Interviewer: The target is a response regulator receiver protein from Oscillatoriophycideae, and the binder is a 64-residue minibinder.
Target sequence: MKKILQPAGYKILSIQEPMAGFAQLIEHKPDLILLDLNMPNANGYSICKFLRETPVFGKTPIIILTAQDTVIDRAKAKLVGATDFISKPPNPQELLLMIEKYLAIANKSKKDPYEILINQPAY
Starting binder sequence: MLLYSIKAYGREPKAKERERLHELSTFDKEEFEFNKMMARNLADAYRKRGWTVEVTFEVREVPQ

The two are predicted to dock like this:
Amino acid sequence: MKKILQPAGYKILSIQEPMAGFAQLIEHKPDLILLDLNMPNANGYSICKFLRETPVFGKTPIIILTAQDTVIDRAKAKLVGATDFISKPPNPQELLLMIEKYLAIANKSKKDPYEILINQPAY
Amino acid sequence: MLLYSIKAYGREPKAKERERLHELSTFDKEEFEFNKMMARNLADAYRKRGWTVEVTFEVREVPQ
Repeated sequence: MKKILQPAGYKILSIQEPMAGFAQLIEHKPDLILLDLNMPNANGYSICKFLRETPVFGKTPIIILTAQDTVIDRAKAKLVGATDFISKPPNPQELLLMIEKYLAIANKSKKDPYEILINQPAY
Repeated sequence: MLLYSIKAYGREPKAKERERLHELSTFDKEEFEFNKMMARNLADAYRKRGWTVEVTFEVREVPQ
């Protein structure tokens, strides 16, 4: 993920466990969240729903990264308040266009760099 | 049928009013247990920043 996003000029905040990452979320208040559903002990849909029910993140763009892109998975993503989703492995251009779109809608006239939080191991 | 509720309110240092940090009502016990853990982690993060945080958990029986 860093290989795609850092060359595009984004500041990347990487956490391994979203359940332990609230200090970073509250401190940094990232401009966008990439939420990877491949987590051994956590339900990514439940994490997304929790974030949407937390007012400080209620409008923050959340893009779900998923290996499963079924009609049911799309419905779950929408139900829990995800902004959008993308299949893994993501096409780099598609991912960057999606991020640019939602940052433009949510964040006007911000000086660079935009900060993106990702719940993935640093690779 | 049991209704599970979570309410978390916090007050920034020197602020006059508290604000809602998180709220959930659900009939799903697994959702409640997950959100209870998440709300505790959220509260701890705010407390480390000097906030006063009150988290309340309730279980109430409701008619079917």

Designer: Every structure and binding effect discussed here is computed from predicted structures; none has been measured.

Interviewer: If the binder carried p.Phe34Met/p.Glu54Asp, would its binding to the target get stronger?

Designer: No, binding is predicted to stay about the same, so the starting design remains the template. Phe34 sits on the binder's first helix, against the target's Ser46 and Ile47. Met34 makes only light contact with the target's Met19, Asn43 and Ser46. Residue 54, on a strand, has no steady target contact either way. Small gains by the binder's Met38, Ala39 and Ala45 may offset the weaker grip at 34.

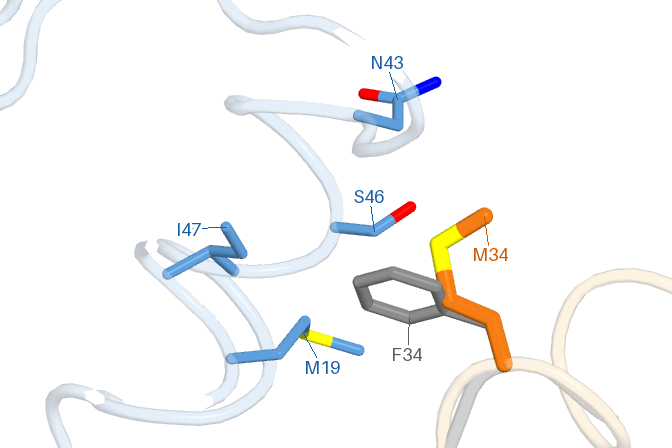
Binder p.Phe34Met near the target's Met19, Asn43, Ser46 and Ile47, with the old side chain gray, the new one orange and the target's residues blue. In every panel, a dashed line is a polar contact in that particular model; the discussion ignores those that don't recur across predictions.

Interviewer: Were the binder to carry p.Leu21Glu/p.Leu42Val, how would it fare against the target relative to the template?

Designer: Likely far worse than the template, by prediction. Leu21, on the second strand, lightly touches the target's Glu53, Thr54 and Pro55; Glu21 has no steady contact. On the helix, Leu42 packs against the target's Phe22, Ile26 and Phe50, and the shorter Val42 loses Ile26. One plausible reason is that Glu21 brings a negative charge close to the target's own Glu53. The pair can't tell us which mutation costs more.

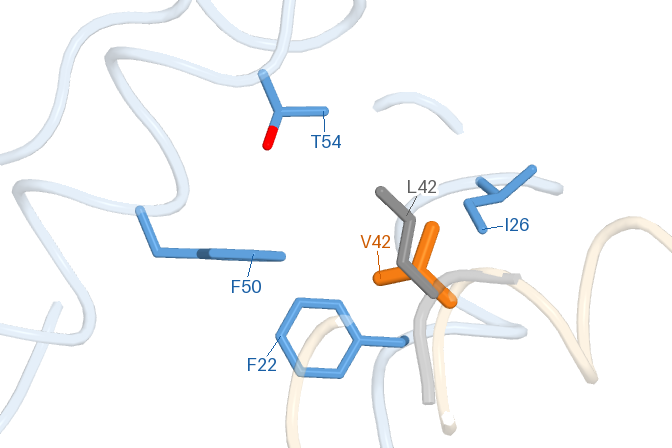
Binder p.Leu42Val beside the target's Phe22, Ile26, Phe50 and Thr54.

Interviewer: Is the interaction with the target likely to be reinforced by p.Met37Gln/p.Ala45Val?

Designer: No, it is likely undermined, according to the predictions. Both residues are on the helix. Met37 lies against the target's Met19, and Gln37 stays there. Ala45 meets the target's Phe22 and Ala23, and Val45 adds Ile26. The contacts therefore don't explain the loss. Perhaps a polar Gln suits the greasy Met19 less well than Met does, but that is only an inference.

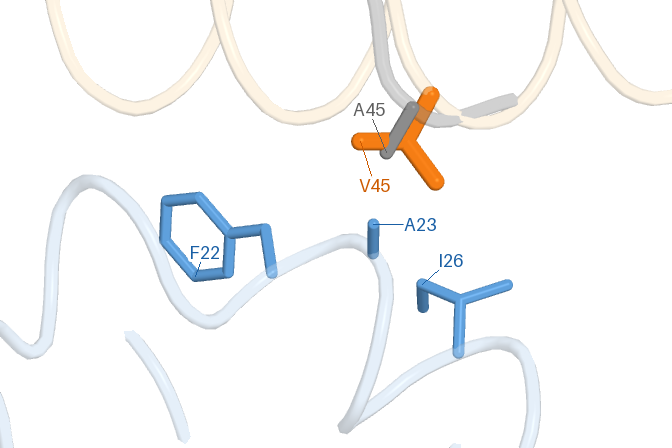
Binder p.Ala45Val facing the target's Phe22, Ala23 and Ile26.

Interviewer: Kindly let me know what you would expect p.Phe34Asn/p.Arg49Lys to do to the strength of binding, if anything.

Designer: Probably weaken it, on the computed evidence. Asn34 gives up Phe34's packing on the target's Ser46 and Ile47 and finds no steady contact in return. Farther along the helix, Arg49 reaches the target's Ile26 and Glu27, while Lys49 keeps only Ile26. A small, polar Asn probably cannot replace the surface Phe covers, though the change at 49 may contribute too.

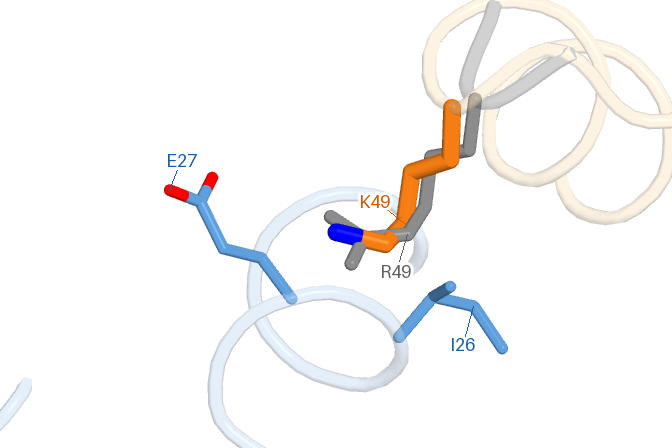
Binder p.Arg49Lys near the target's Ile26 and Glu27.

Interviewer: If the binder carried p.Ala39Pro/p.Leu42Gly, would its binding to the target get stronger?

Designer: No, it is predicted to weaken greatly. In the template, Ala39 lightly touches the target's Phe50, and Leu42 fills the space between Phe22, Ile26 and Phe50. With both mutations, the binder can no longer be placed reliably on the target, so there are no new contacts to read. Proline fits poorly in the middle of a helix, which may be part of the trouble.

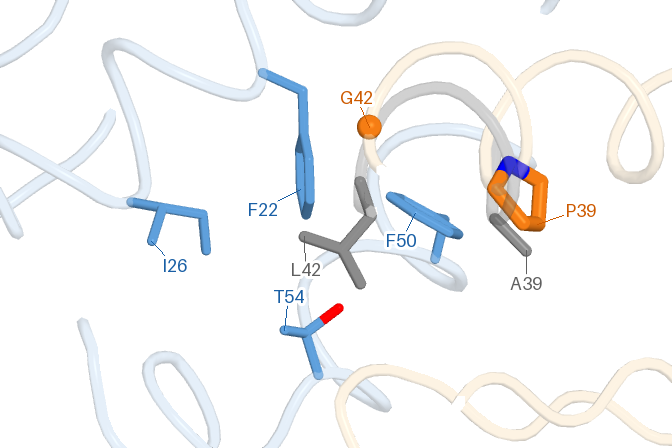
Binder p.Ala39Pro/p.Leu42Gly around the target's Phe22, Ile26, Phe50 and Thr54.

Interviewer: Were the binder to carry p.Glu31Val/p.Arg49Met, how would it fare against the target relative to the template?

Designer: Likely worse than the template, the predictions say. Glu31, near the start of the helix, forms a salt bridge with the target's Lys49; Val31 has no steady contact. The binder's own residue 49 keeps its packing on the target's Ile26 as Met but loses Glu27. Both mutations remove a charge that faces an opposite one on the target, which is a likely reason for the drop.

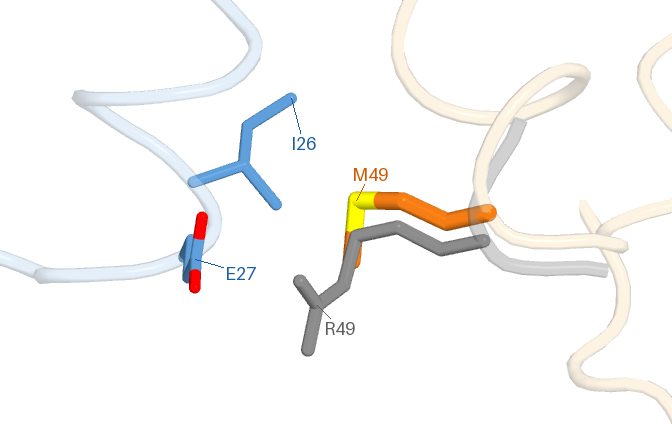
Binder p.Arg49Met near the target's Ile26 and Glu27.

Interviewer: Is the interaction with the target likely to be reinforced by p.Glu31Gln/p.Arg49Ala?

Designer: No, it is likely undermined, and the predicted loss is large. The template's Glu31 pairs with the target's Lys49, and its Arg49 lies against Ile26 and Glu27. For this variant the modelled arrangement is too uncertain to say what replaces those contacts. Gln is close to Glu in size but carries no charge, so it cannot form the salt bridge. That may matter, but so may the loss of Arg49's long side chain.

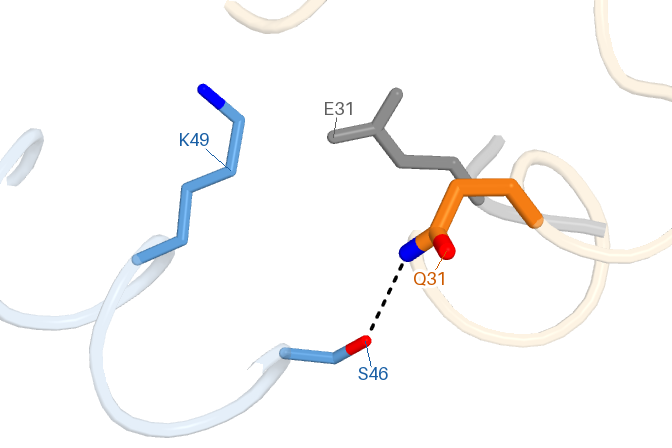
Binder p.Glu31Gln near the target's Ser46 and Lys49.

Interviewer: Kindly let me know what you would expect p.His22Asp/p.Met38Trp to do to the strength of binding, if anything.

Designer: Probably weaken it a great deal, by prediction. His22, on the second strand, packs on the target's Phe50 and Glu53. Met38, on the helix, sits among the target's Met19, Phe22, Ile47 and Phe50. The variant has no dependable predicted placement, so its contacts can't be compared. Asp22 would put a negative charge where His22 meets Glu53, a plausible source of repulsion, but the part played by Trp38 remains open.

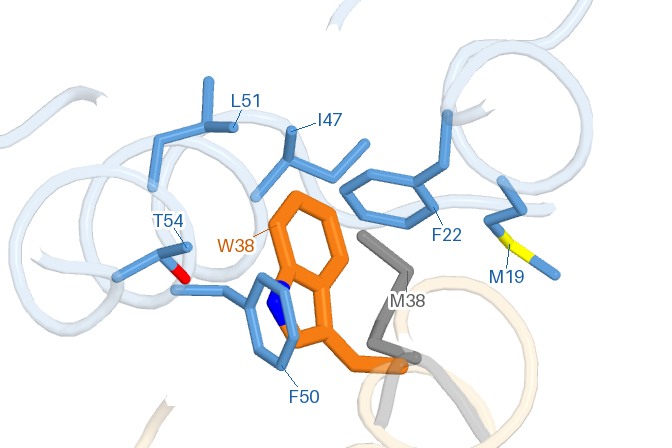
Binder p.Met38Trp, laid onto the earlier design's placement, with the target's Met19, Phe22, Ile47, Phe50, Leu51 and Thr54.

Interviewer: If the binder carried p.Arg20Tyr/p.Phe34Met, would its binding to the target get stronger?

Designer: No, it is predicted to weaken instead. Residue 20, on the second strand, only brushes the target's Pro55, as Arg or as Tyr. Met34 trades the target's Ser46 and Ile47 for Asn43. Nearby, His22 swaps Glu53 for Thr54, while the binder's Leu24 gains Phe50 and Glu53. These mixed shifts don't settle the matter, especially as Met34 came out about even when paired with p.Glu54Asp.

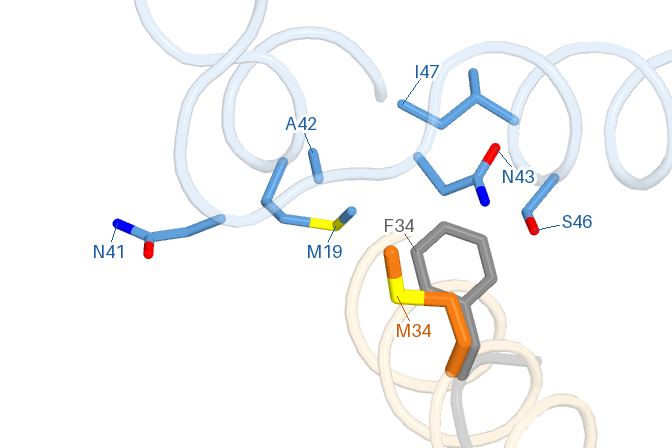
Binder p.Phe34Met near the target's Met19, Asn43, Ser46 and Ile47.

Interviewer: Were the binder to carry p.Glu31Leu/p.Ala45Ser, how would it fare against the target relative to the template?

Designer: Likely far worse than the template, in the predictions. Leu31 still lies against the target's Lys49, but the salt bridge is gone. Ser45 keeps Phe22 and exchanges its packing on the target's Ala23 for a hydrogen bond to that residue's backbone. An uncharged Leu cannot answer the positive charge of Lys49, which probably hurts. Ser45 may add to the damage.

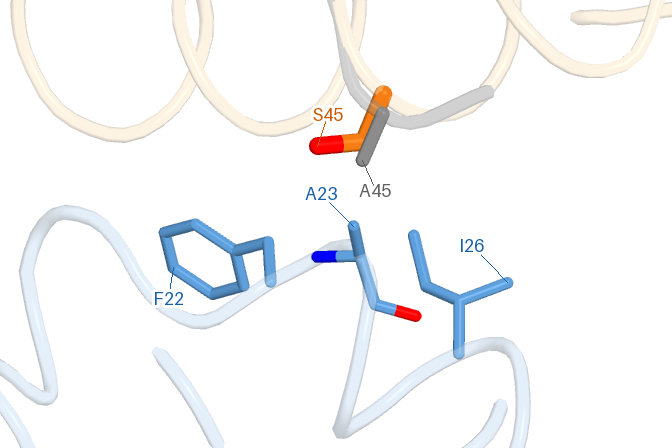
Binder p.Ala45Ser facing the target's Phe22, Ala23 and Ile26.

Interviewer: Is the interaction with the target likely to be reinforced by p.Arg20Val/p.His22Asn?

Designer: Yes, it is likely reinforced, by prediction, and both mutations are carried into a new template. Val20 merely grazes the target's Pro55, as Arg20 did. The visible change is at 22: His22 packs on Phe50 and Glu53, whereas Asn22 hydrogen-bonds to the backbone of both and to Thr54, while still packing on Phe50. A compact polar side chain seems well suited to this spot. Also, the binder's Leu24 now packs on the target's Lys49 and Glu53, and Phe34 adds Met19. Still, the two mutations were not separated.

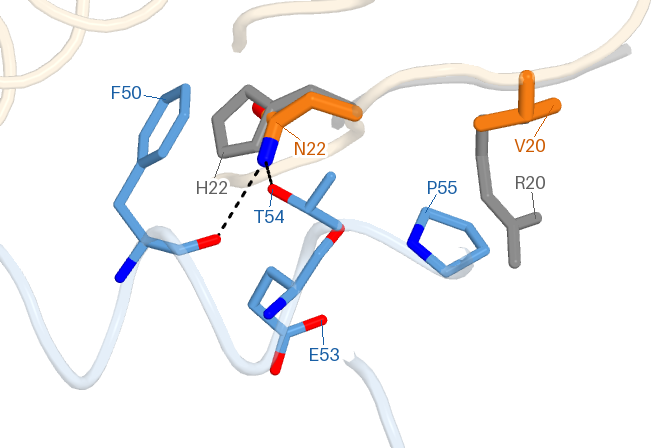
Binder p.Arg20Val/p.His22Asn near the target's Phe50, Glu53, Thr54 and Pro55.

Interviewer: Kindly let me know what you would expect p.Phe34Lys/p.Leu42Tyr to do to the strength of binding, if anything.

Designer: Probably weaken it, the modelling suggests. Phe34 now packs on the target's Met19, Ser46 and Ile47; Lys34 leaves only faint contact with Asn43 and Ser46. Tyr42 keeps Leu42's neighbors, Phe22, Ile26 and Phe50, and reaches Thr54 and Phe57 as well. Yet Asn22 loses its hydrogen bonds to the backbone of Phe50 and Glu53. The bulk of Tyr may disturb the fit nearby, so its wider reach need not be a gain.

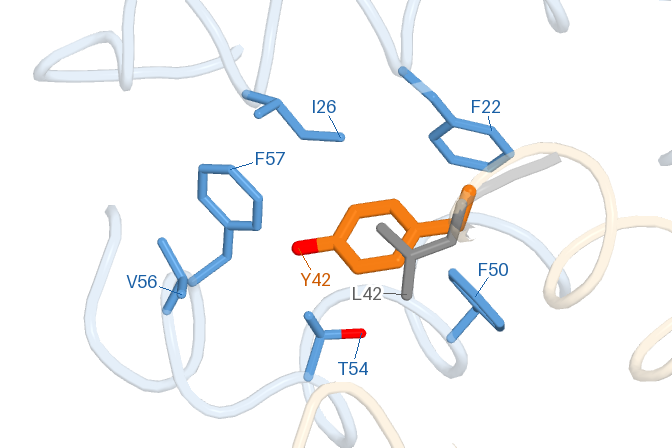
Binder p.Leu42Tyr among the target's Phe22, Ile26, Phe50, Thr54, Val56 and Phe57.

Interviewer: If the binder carried p.Phe34Lys/p.Ala39Phe, would its binding to the target get stronger?

Designer: No, it is predicted to weaken greatly. Here Lys34 has no steady target contact at all. Phe39 packs on the target's Phe50, just as the small Ala39 does, so its extra size brings no new partner. Asn22 also loses its packing on Phe50 and its hydrogen bond to the backbone of Glu53. A charged Lys is probably a poor stand-in for Phe beside Met19 and Ile47, though Phe39 could share the blame.

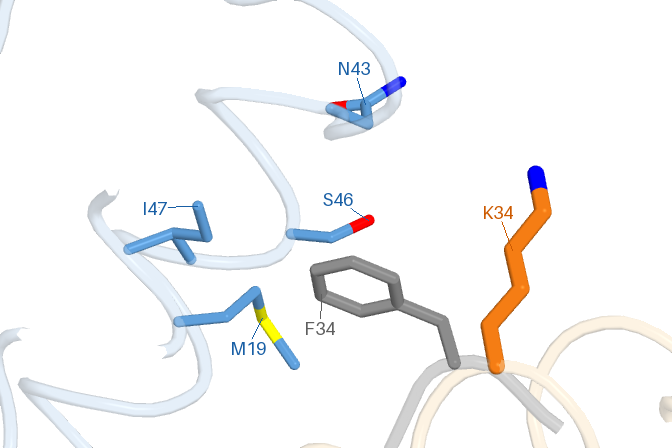
Binder p.Phe34Lys near the target's Met19, Asn43, Ser46 and Ile47.

Interviewer: Were the binder to carry p.Leu21Met/p.Ala45Ser, how would it fare against the target relative to the template?

Designer: Likely far worse than the template, by computation. Met21 touches the target's Thr54 and Pro55 as lightly as Leu21 does, with Glu53 now also in reach. Ser45 again holds Phe22 and hydrogen-bonds to the backbone of Ala23 in place of packing on it. Leu24 loses the target's Lys49. These modest changes don't account for so large a drop; a polar Ser in a greasy patch is one possible factor.

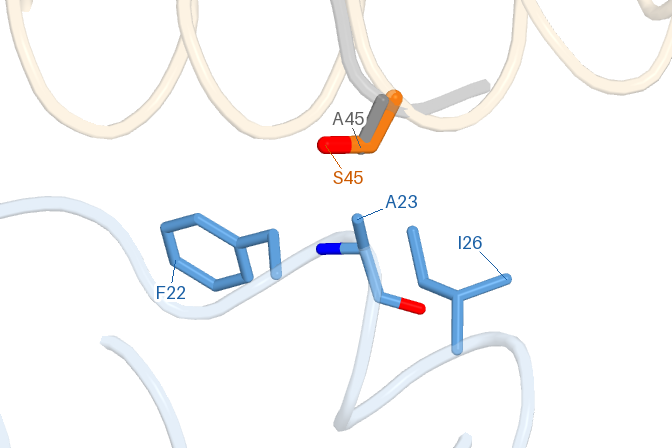
Binder p.Ala45Ser near the target's Phe22, Ala23 and Ile26.

Interviewer: Is the interaction with the target likely to be reinforced by p.Ala45Met/p.Tyr46Ser?

Designer: No, it is likely undermined, and badly, according to the predictions. Ala45 fits against the target's Phe22 and Ala23, while its neighbor Tyr46 covers Ile26. The variant's position on the target cannot be predicted with confidence, so the fate of those contacts is unknown. Met45 may simply be too large for the space Ala45 occupies. Ser46, much smaller than Tyr, is an equally open suspect.

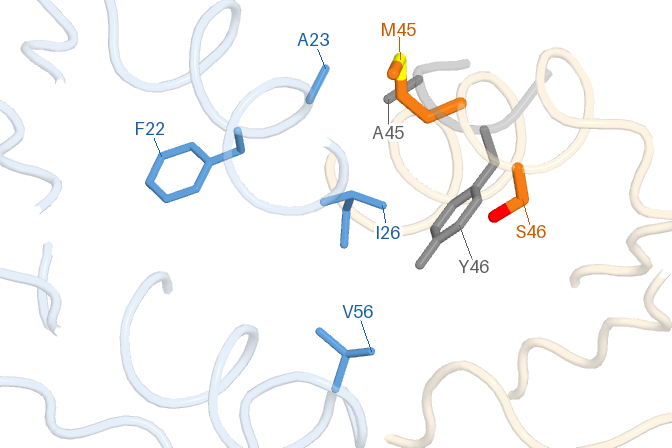
Binder p.Ala45Met/p.Tyr46Ser around the target's Phe22, Ala23, Ile26 and Val56.

Interviewer: Kindly let me know what you would expect p.Leu24Ile/p.Phe34Leu to do to the strength of binding, if anything.

Designer: Probably strengthen it, by prediction, so both mutations join Val20 and Asn22 in the template. Ile24, on the second strand, keeps the target's Lys49 and Glu53 and adds Phe50. Leu34 keeps Met19 but trades Ser46 and Ile47 for Asn43. Glu31 gains a hydrogen bond to Ser46, and Ala45 gains Ile26. Perhaps the smaller Leu34 gives its surroundings room to settle, but the pair doesn't show which mutation helps.

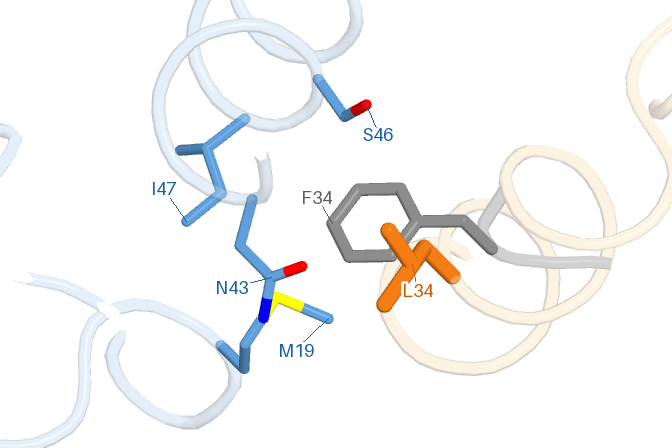
Binder p.Phe34Leu near the target's Met19, Asn43, Ser46 and Ile47.

Interviewer: If the binder carried p.Leu21Met/p.Asn35Gly, would its binding to the target get stronger?

Designer: No, it is predicted to weaken instead. Neither site changes its own contacts: residue 21 still skims the target's Glu53, Thr54 and Pro55, and residue 35, on the helix, still skims Phe50. The losses lie elsewhere. Ile24 drops Phe50, Glu31 drops its hydrogen bond to Ser46, and Ala45 drops Ile26. Gly35, lacking a side chain, may loosen the helix, but that is an inference.

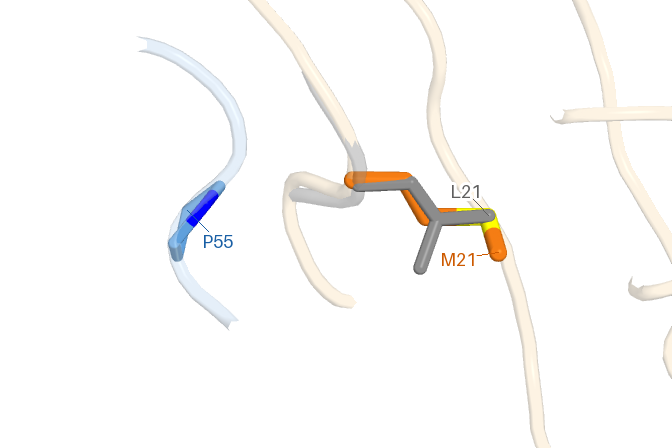
Binder p.Leu21Met beside the target's Pro55.

Interviewer: Were the binder to carry p.Glu23Asn/p.Asn35Arg, how would it fare against the target relative to the template?

Designer: Likely far worse than the template, the predictions indicate. Residue 23, on the second strand, barely meets the target's Glu53 as Glu or Asn. Arg35 forms a salt bridge with Glu53 but also crowds Lys49, another positive charge. That repulsion probably offsets the new bridge. Meanwhile, Asn22 loses its hydrogen bond to Phe50's backbone, and Ile24 loses Lys49 and Phe50.

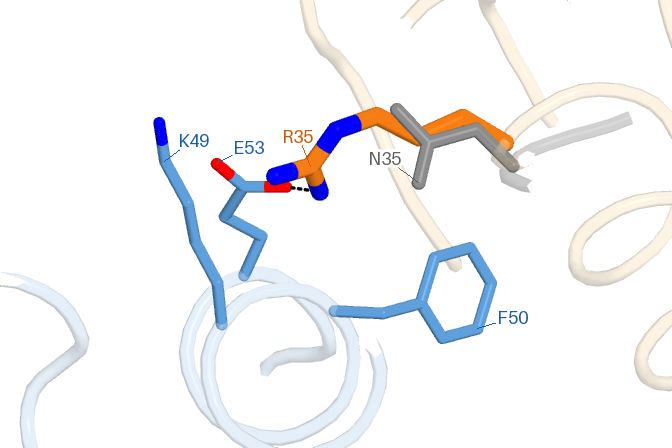
Binder p.Asn35Arg near the target's Lys49, Phe50 and Glu53.

Interviewer: Which design stands as the overall best?

Designer: The template carrying p.Arg20Val/p.His22Asn/p.Leu24Ile/p.Phe34Leu. It is predicted to bind far better than the starting design, and its modelled interface is confident.
Final binder sequence: MLLYSIKAYGREPKAKEREVLNEISTFDKEEFELNKMMARNLADAYRKRGWTVEVTFEVREVPQ

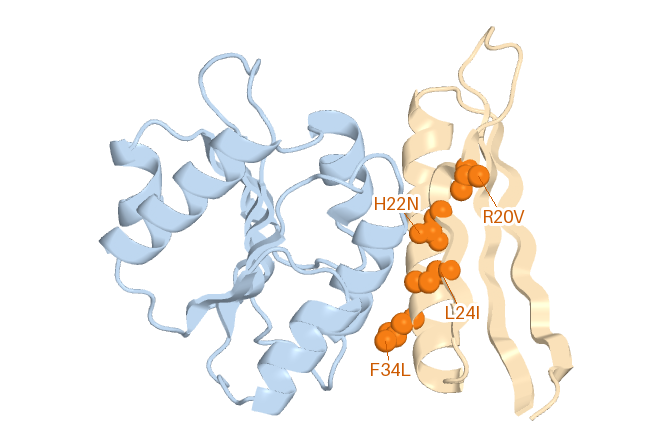
The whole final complex, with the target pale blue, the binder pale orange, and the side chains that differ from the start shown as orange spheres.

Interviewer: What does this target want from a binder?

Designer: The predictions favor a helix with a greasy face. Met38 and Leu42 cover the target's Phe22 and Phe50, with Met19 and Ile47 also near Met38 and Ile26 near Leu42. Val, Gly and Tyr at 42 all appear in weaker variants. Ala45 seems to want to stay small and nonpolar, since Ser, Val and Met there all come with losses. Position 34 favors a hydrophobic side chain: Leu belongs to the best design, Met gives mixed results, and Asn and Lys accompany losses.

Around that face, polar groups need precise partners. Glu31 suits the target's Lys49, and every uncharged replacement tried there comes with weaker predicted binding. On the neighboring strand, Asn22 suits the backbone of Phe50 and Glu53, and Ile24 packs alongside. Asn41 hydrogen-bonds to Met19's backbone, though no variant tests it.

Interviewer: And what should a designer avoid?

Designer: The predictions advise against negative charge at 21 or 22, close to the target's Glu53, against Arg at 35, close to Lys49, and against proline at 39. Extra contacts are no guarantee either, as Tyr42 shows. Because every variant pairs two mutations, these remain leanings about single positions, not proof.